The target is a bacterial coiled coil domain-containing protein.

Target sequence: MTTKEEFLTKAQTIIDTQQAKLEQLKEKVQDESGEALAEIKEAISNLEPKLEQAKAKVSEIADAADDKWKDLKETLEAGWEEASNQLEAGWNNLTDSIKSMFS

Starting binder sequence: SKKKKRKKLKKRVRRLKERAYPEFKELLDRYGLSESDRREIEDLFRERVLLIDQYVDIEGEDADEDVIEAFYDKLLEIVFAYIKRVAAAQ

Structure prediction before any mutation:
């Protein structure tokens, strides 16, 4: 397995897992109207662009030709790492919002 | 294993929920609330339980059972304080 192929498999697995989790959470709250749930819906909506950004980074890596990958590997990996970090921060903001409802 | 941790977590969460509902019902029935106020408070409780369930879903097998128990304890405190405030206004 090449380094590029291994990287893409890991990144795509992360995206697929988080996409499914996000869709499940959206579905559970979409018909709820309570004030506490409005804050949670906003936190969920803030995750969507972060997930789209992570998807865009994976696509950029997938589209890179093998000779481009050799030259740009560190830059492409750094872009994914940044997007992945922002996505993780988005999830932490969501759980922090939930915790605040019980303080 | 991850599967065993998830199964144990689900059992713990279920037991916490099964303990919380009878206590909530007792608190709700203790005061002679209007049907409108009763339904509002039932909605508050249900919405907060949904939030706890979402927290568990997000954290997965790594969810801290003591934190979840604390959420249920706080939920009952919040609901009881609200019930007392509503009852005092009657």
């Amino acid at each position: 397995m090449t380094t590029k192929e291994e990287f893409l498999t890991k990144a795509q697995t992360i995206i697929d897992t988080q996409q499914a989790k996000l869709e499940q959470l959206k579905e559970k709250v979409q018909d709820e109207s309570g004030e506490a749930l409005a804050e949670i819906k906003e936190a969920i909506s803030n995750l969507e662009p972060k997930l789209e950004q992570a998807k865009a980074k994976v696509s950029e890596i997938a589209d890179a030709a093998d000779d481009k990958w050799k030259d740009l590997k560190e830059t492409l990996e750094a872009g994914w790492e940044e997007a992945s970090n922002q996505l993780e921060a988005g999830w932490n903001n969501l759980t922090d919002s939930i915790k605040s409802m019980f303080s | 294993s991850k599967k065993k941790k998830r199964k144990k977590l689900k059992k713990r969460v279920r037991r916490l929920k099964e303990r919380a509902y009878p206590e909530f019902k007792e608190l709700l029935d203790r005061y002679g609330l209007s049907e409108s106020d009763r339904r509002e408070i039932e909605d508050l409780f249900r919405e907060r339980v949904l939030l706890i369930d979402q927290y568990v879903d997000i954290e997965g097998e790594d969810a801290d059972e003591d934190v979840i128990e604390a959420f249920y304890d706080k939920l009952l405190e919040i609901v009881f304080a609200y019930i007392k405030r509503v009852a005092a206004a009657q």

All structures and binding effects are computed rather than measured, and may be mistaken.

## Trial 1: R48E, I58L

When R48E and I58L enter the binder, predicted affinity falls sharply. In the parent sequence, binder Arg48 hydrogen-bonds to the backbone of target Met101 and rests against Met101 and Phe102. Binder Ile58 meets target Leu25, Trp91, Leu94 and Thr95, while its backbone bonds to Lys21. The variant cannot be placed reliably, so neither substitution can be singled out, and both are discarded.

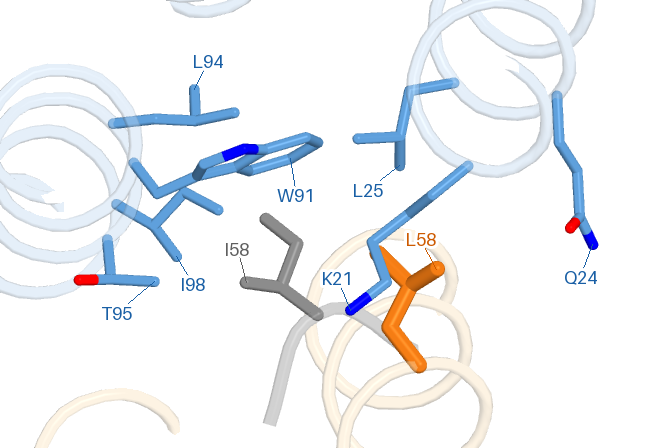
I58L is overlaid on the parent pose near target Leu25 and Trp91, with the old side chain gray, the new orange and target residues blue. Dashes in these pictures mark polar contacts in a single prediction; the text goes by what most predictions agree on, which may be fewer bonds.

## Trial 2: I58Q, F71L

The sequence containing I58Q and F71L is predicted to bind far more loosely. Glutamine makes position 58 polar, and leucine removes the ring that lies against target Lys99 and Phe102. Without a dependable model of the complex, the cause remains open. The parent sequence stands.

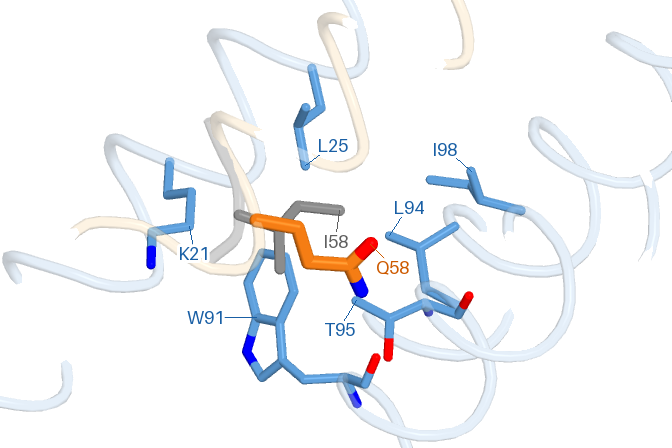
I58Q is overlaid on the parent pose near target Trp91 and Leu94.

## Trial 3: K74R, I78L

For predicted binding, K74R with I78L is roughly neutral, and neither is kept. Binder Arg74 retains contact with target Phe102 and adds a hydrogen bond to the Ser103 backbone, without evident benefit. Either residue at position 78 only grazes target Met101.

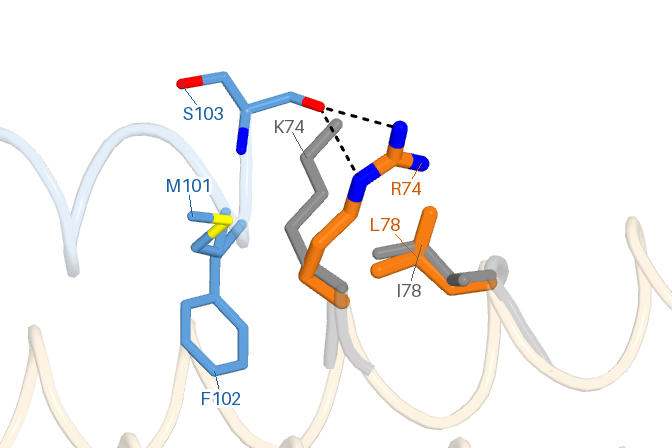
K74R and I78L appear with target Met101, Phe102 and Ser103.

## Trial 4: E47K, I58V

For E47K with I58V, the prediction is greatly reduced binding, and the pair is dropped. Binder Lys47 removes a like-charge pairing with target Glu32 and bonds to the Ser33 backbone, but binder Asp43 now approaches that glutamate. Binder Val58 loses target Leu94 and Thr95. The repulsion may simply have moved, although these contacts do not establish why the loss is so large.

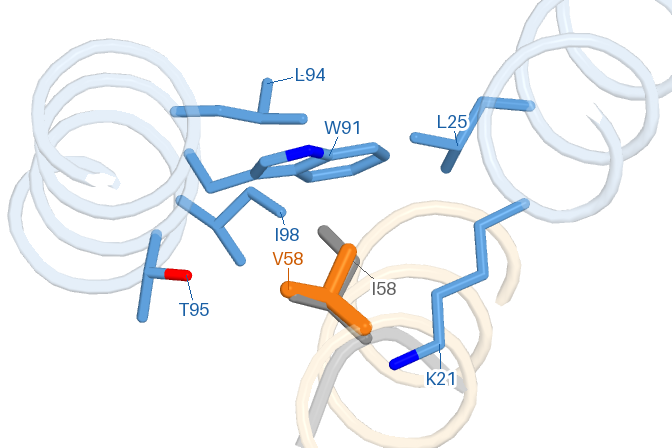
I58V appears with target Leu25, Trp91, Leu94 and Thr95.

## Trial 5: D57N, F71Y

The computed consequence of D57N with F71Y is a large loss in binding. Asparagine lacks the charge that lets binder Asp57 form a salt bridge with target Lys28, and tyrosine adds a hydroxyl to the ring beside target Phe102. Either could matter, but no reliable pose emerges, and neither is retained.

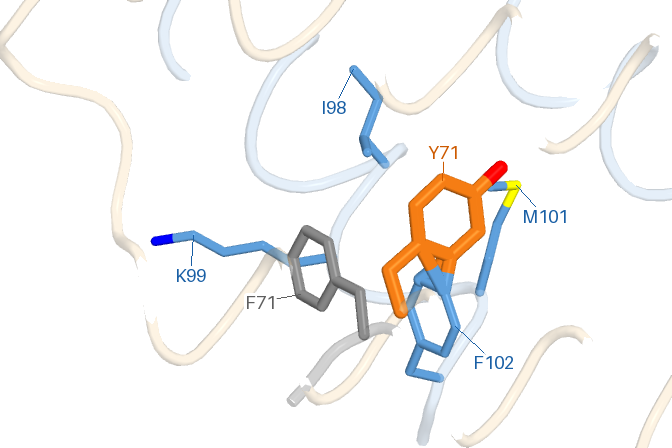
F71Y is shown with target Lys99 and Phe102.

## Trial 6: L51A, F71M

Compared with the parent sequence, L51A with F71M is predicted to enhance affinity, and both are carried forward. In the binder's second helix, Ala51 keeps target Met101 but gives up Leu37, Ile40 and Phe102. In the third, Met71 preserves contact with target Lys99 and Phe102, and binder Leu75 newly reaches Phe102. Smaller or more flexible side chains may let the helices settle around this ring, though the two contributions cannot be separated.

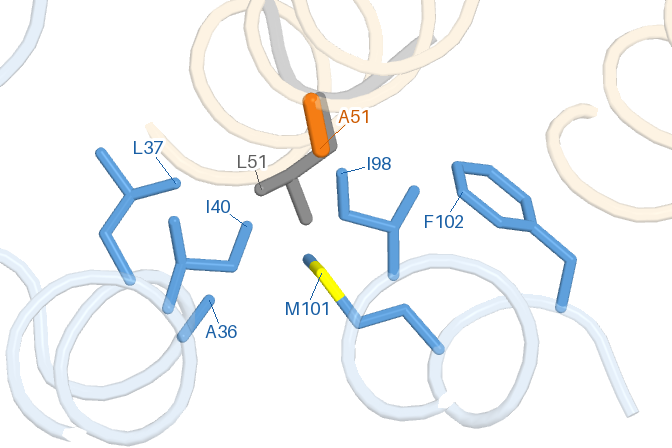
L51A appears with target Leu37, Ile40, Met101 and Phe102.

## Trial 7: E26R, Q54L, K84R

When E26R, Q54L and K84R are introduced, predicted affinity rises, and all three join the parent sequence. Binder Gln54 touches target Leu25 and bonds to its backbone; Leu54 trades that bond for broader packing across Leu25, Lys28 and Val29. Positions 26 and 84 make no persistent target contact before or after. A better hydrophobic match at 54 is thus a plausible explanation, although it is not isolated.

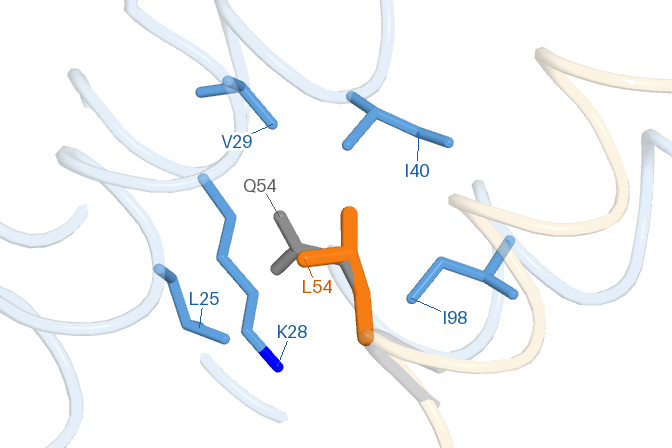
Q54L appears with target Leu25, Lys28 and Val29.

## Trial 8: L54E, E59Q

The sequence containing L54E and E59Q is modelled as binding more loosely and is set aside. Binder Glu54 loses target Val29, while position 59 still only brushes Thr95. Binder Arg48 also loses its bond to target Met101, and binder Ile58 its contact with Thr95. A carboxylate probably suits this largely nonpolar patch poorly, despite nearby target Lys28.

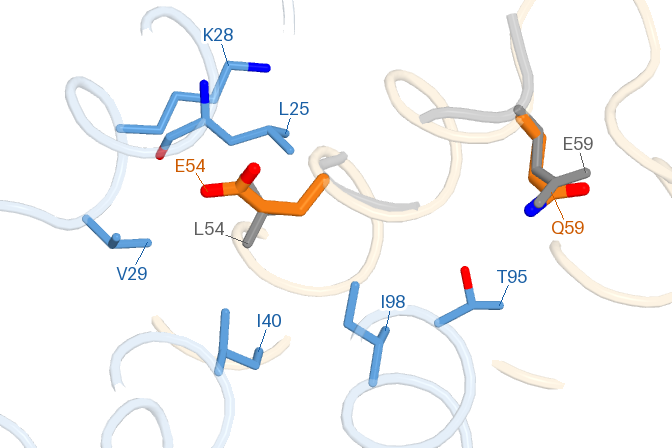
L54E and E59Q appear with target Leu25, Lys28, Val29 and Thr95.

## Trial 9: L54S, L75V

For predicted binding, L54S with L75V is detrimental, so the parent sequence stays. Binder Ser54 scarcely reaches the target, whereas Val75 keeps target Phe102. Binder Leu50 gains target Lys28, and binder Tyr55 loses target Thr95. Serine seems too small and polar to replace leucine.

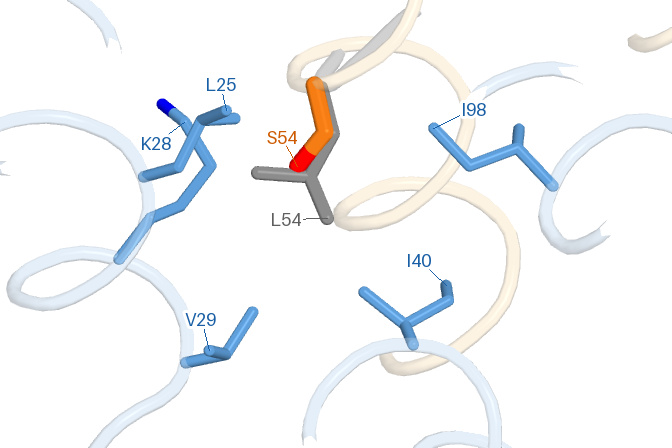
L54S is shown with target Leu25, Lys28 and Val29.

## Trial 10: M71L, L75F, I78V

For M71L, L75F and I78V together, the prediction is much weaker binding, and none is kept. All three parent residues touch target Phe102; binder Leu71 and Phe75 still do, but the shorter Val78 does not. The shape of the surface around the ring may matter more than contact alone.

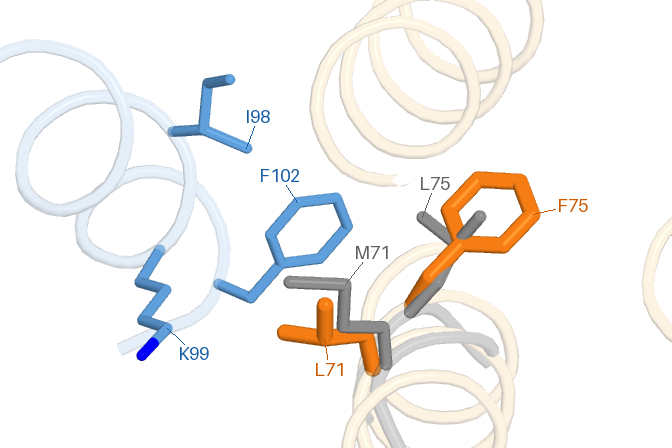
M71L and L75F appear with target Ile98, Lys99 and Phe102.

## Trial 11: Y55F, I58T

Y55F with I58T makes little difference to computed binding and is not adopted. Binder Phe55 keeps tyrosine's contacts with target Thr95, Ile98 and Lys99, suggesting that the hydroxyl is dispensable. Binder Thr58 loses target Leu25, Leu94 and Thr95 but retains Trp91 and the backbone bond to Lys21, which may suffice here.

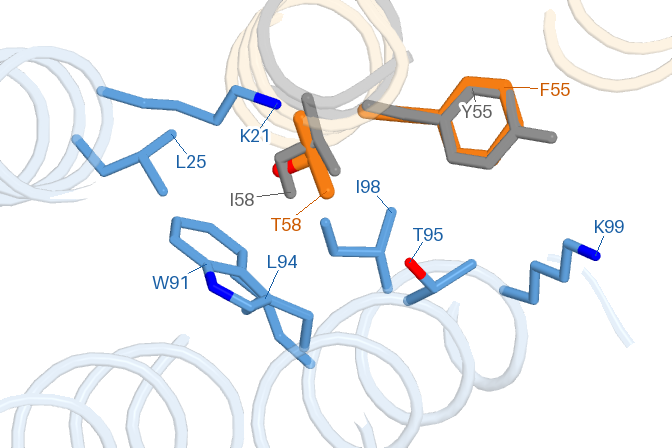
I58T and Y55F appear with target Lys21, Trp91, Thr95 and Ile98.

## Trial 12: R48E, L54Q, Y55Q

Relative to the parent sequence, R48E, L54Q and Y55Q are predicted to reduce affinity greatly, and are discarded. They reverse a charge beside target Met101, put a polar group by Val29 and remove the ring against Ile98. As in trial 1, which shares R48E, no trustworthy pose results. Glutamate may be unwelcome near the carbonyl oxygens ending the target helix, though its effect is not isolated.

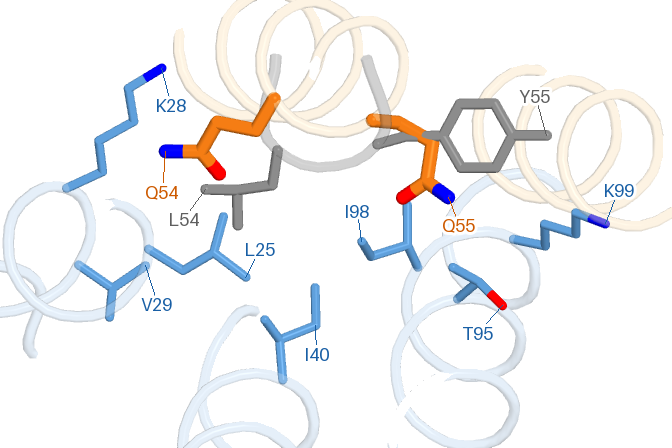
L54Q and Y55Q are overlaid on the parent pose near target Leu25, Val29 and Ile98.

## Trial 13: D37T, R46K, I78L

When D37T, R46K and I78L enter the binder, predicted affinity holds, and the parent sequence remains. Binder Lys46 loses the salt bridge to target Glu32, but binder Glu47 no longer lies near that like charge, perhaps compensating. Binder Leu78 loosens contact with target Phe102, and position 37 stays off the interface.

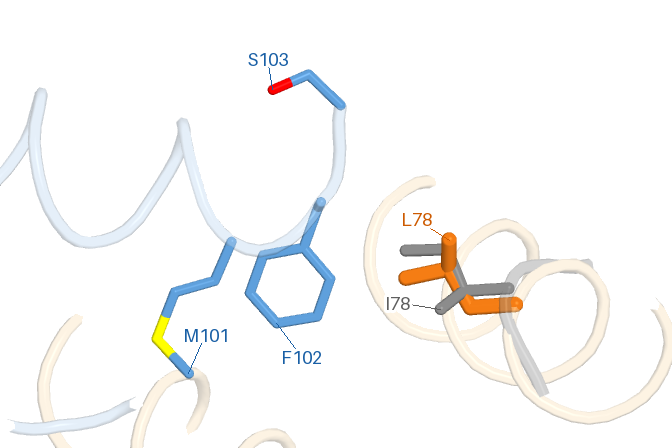
I78L appears with target Met101, Phe102 and Ser103.

## Trial 14: R48K, I58S

The sequence containing R48K and I58S is expected to bind about as tightly, and is not taken forward. Binder Lys48 reproduces arginine's contacts with target Met101 and Phe102, so either long cation appears adequate. Binder Ser58, like threonine, keeps only target Trp91 and Lys21. Contact with target Leu37 passes from binder Glu47 to Leu50.

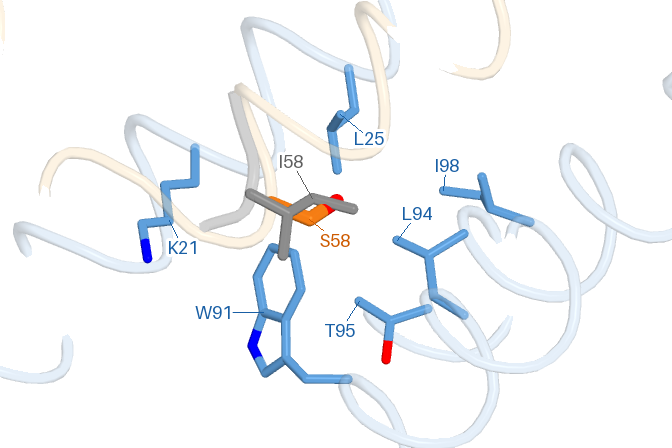
I58S appears with target Lys21, Leu25 and Trp91.

## Trial 15: L50M, A51L, L54F

For modelled binding, L50M, A51L and L54F are jointly detrimental, and none is retained. Binder Met50 adds target Leu37 to its Glu32 contact, binder Leu51 regains Leu37 and Ile40, and binder Phe54 keeps leucine's partners. However, binder Tyr55 loses target Ile98. The added bulk may prevent close seating, consistent with trial 6.

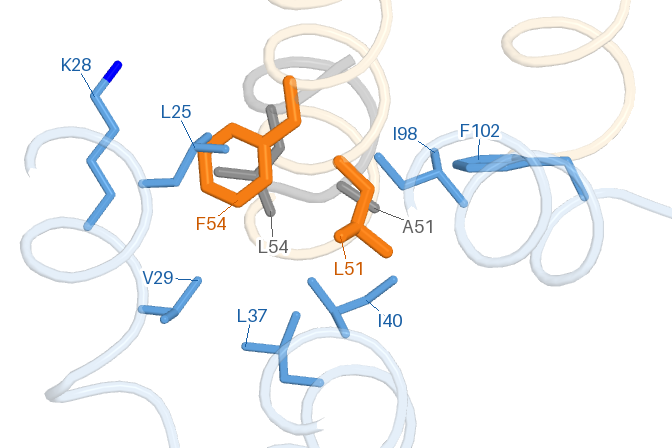
L54F and A51L appear with target Leu25, Leu37, Ile40 and Ile98.

## Trial 16: E47D, K74R

For E47D with K74R, the prediction is essentially unchanged binding, and the parent sequence stands. Binder Asp47 still touches target Leu37 and remains near the like charge of Glu32. Binder Arg74 gains hydrogen bonds to the backbone of target Phe102 and Ser103, which may be worth little at a chain end where water competes.

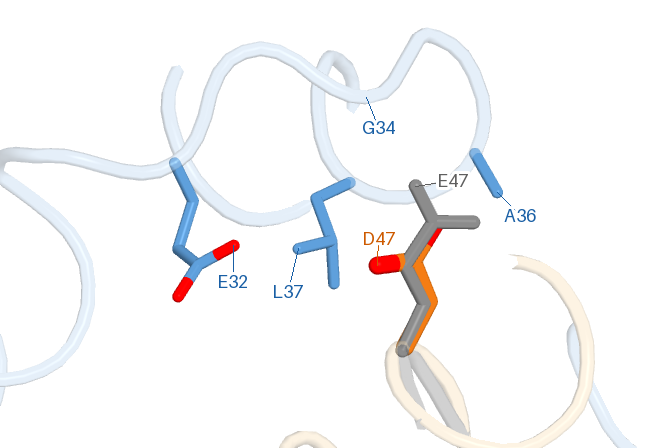
E47D appears with target Glu32 and Leu37.

## Trial 17: R48F, D57H, I58H

The computed consequence of R48F, D57H and I58H is a loss in binding, and they are dropped. Binder Phe48 keeps its packing but cannot hydrogen-bond to target Met101. Binder His57 still bonds to target Gln24 and now rests against it and Leu25, but forfeits the Lys28 salt bridge. Binder His58 gains a bond to target Thr95 while losing Leu25 and Leu94, and binder Tyr55 loses target Lys99. The missing polar interactions at 48 and 57 plausibly contribute.

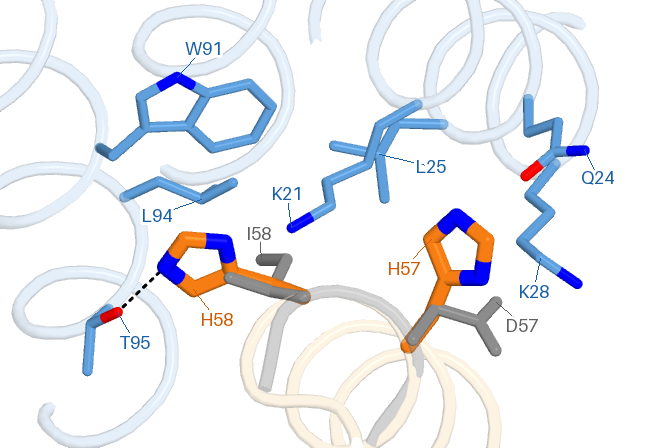
I58H and D57H appear with target Gln24, Lys28, Trp91 and Thr95.

## Trial 18: R46A, L75I

Compared with the parent sequence, R46A with L75I is predicted to preserve affinity, and is not adopted. Binder Ile75 maintains contact with target Phe102. As in trial 13, target Glu32 loses both its salt bridge to position 46 and its proximity to binder Glu47, changes that may cancel.

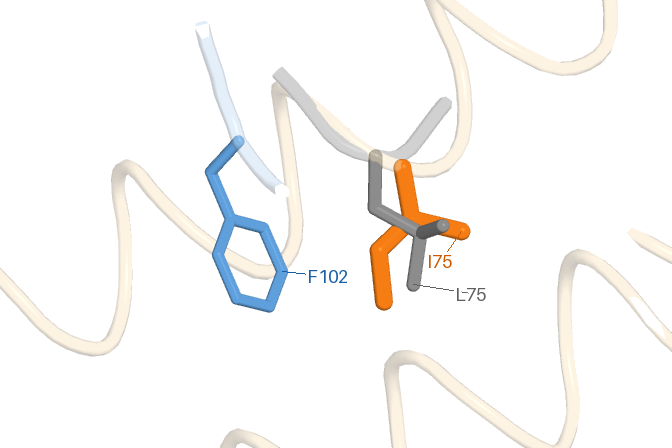
L75I is shown with target Phe102.

## What the predictions favor

The best design comes from trial 7. It carries E26R, L51A, Q54L, F71M and K84R, has a confidently modelled interface, and is predicted to bind far better than the starting sequence.

Final binder sequence: SKKKKRKKLKKRVRRLKERAYPEFKRLLDRYGLSESDRREIEDLFRERVLAIDLYVDIEGEDADEDVIEAMYDKLLEIVFAYIRRVAAAQ

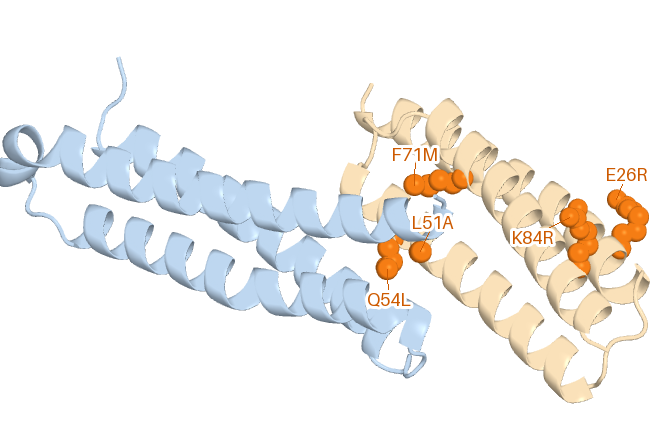
The final complex shows the target in pale blue, the binder in pale orange and the substituted side chains as orange spheres.

Because every trial combines substitutions, individual preferences remain inferences. On the binder's second helix, the predictions favor leucine at 54 against target Leu25, Lys28 and Val29, a small residue at 51, and an aromatic ring at 55 against target Ile98. They also favor arginine or lysine at 48 for the target Met101 backbone, and aspartate at 57 for target Lys28. On the third helix, they favor methionine at 71, with aliphatic residues at 75 and 78, around target Phe102.

Binder positions 46 and 74 tolerate the replacements tried, and 58 accepts serine or threonine in the improved sequence. The predictions discourage glutamate at 48, polar residues at 54, leucine at 71, and added bulk across 50, 51 and 54. Overall, they favor a close, uncrowded fit over simply adding contacts or hydrogen bonds.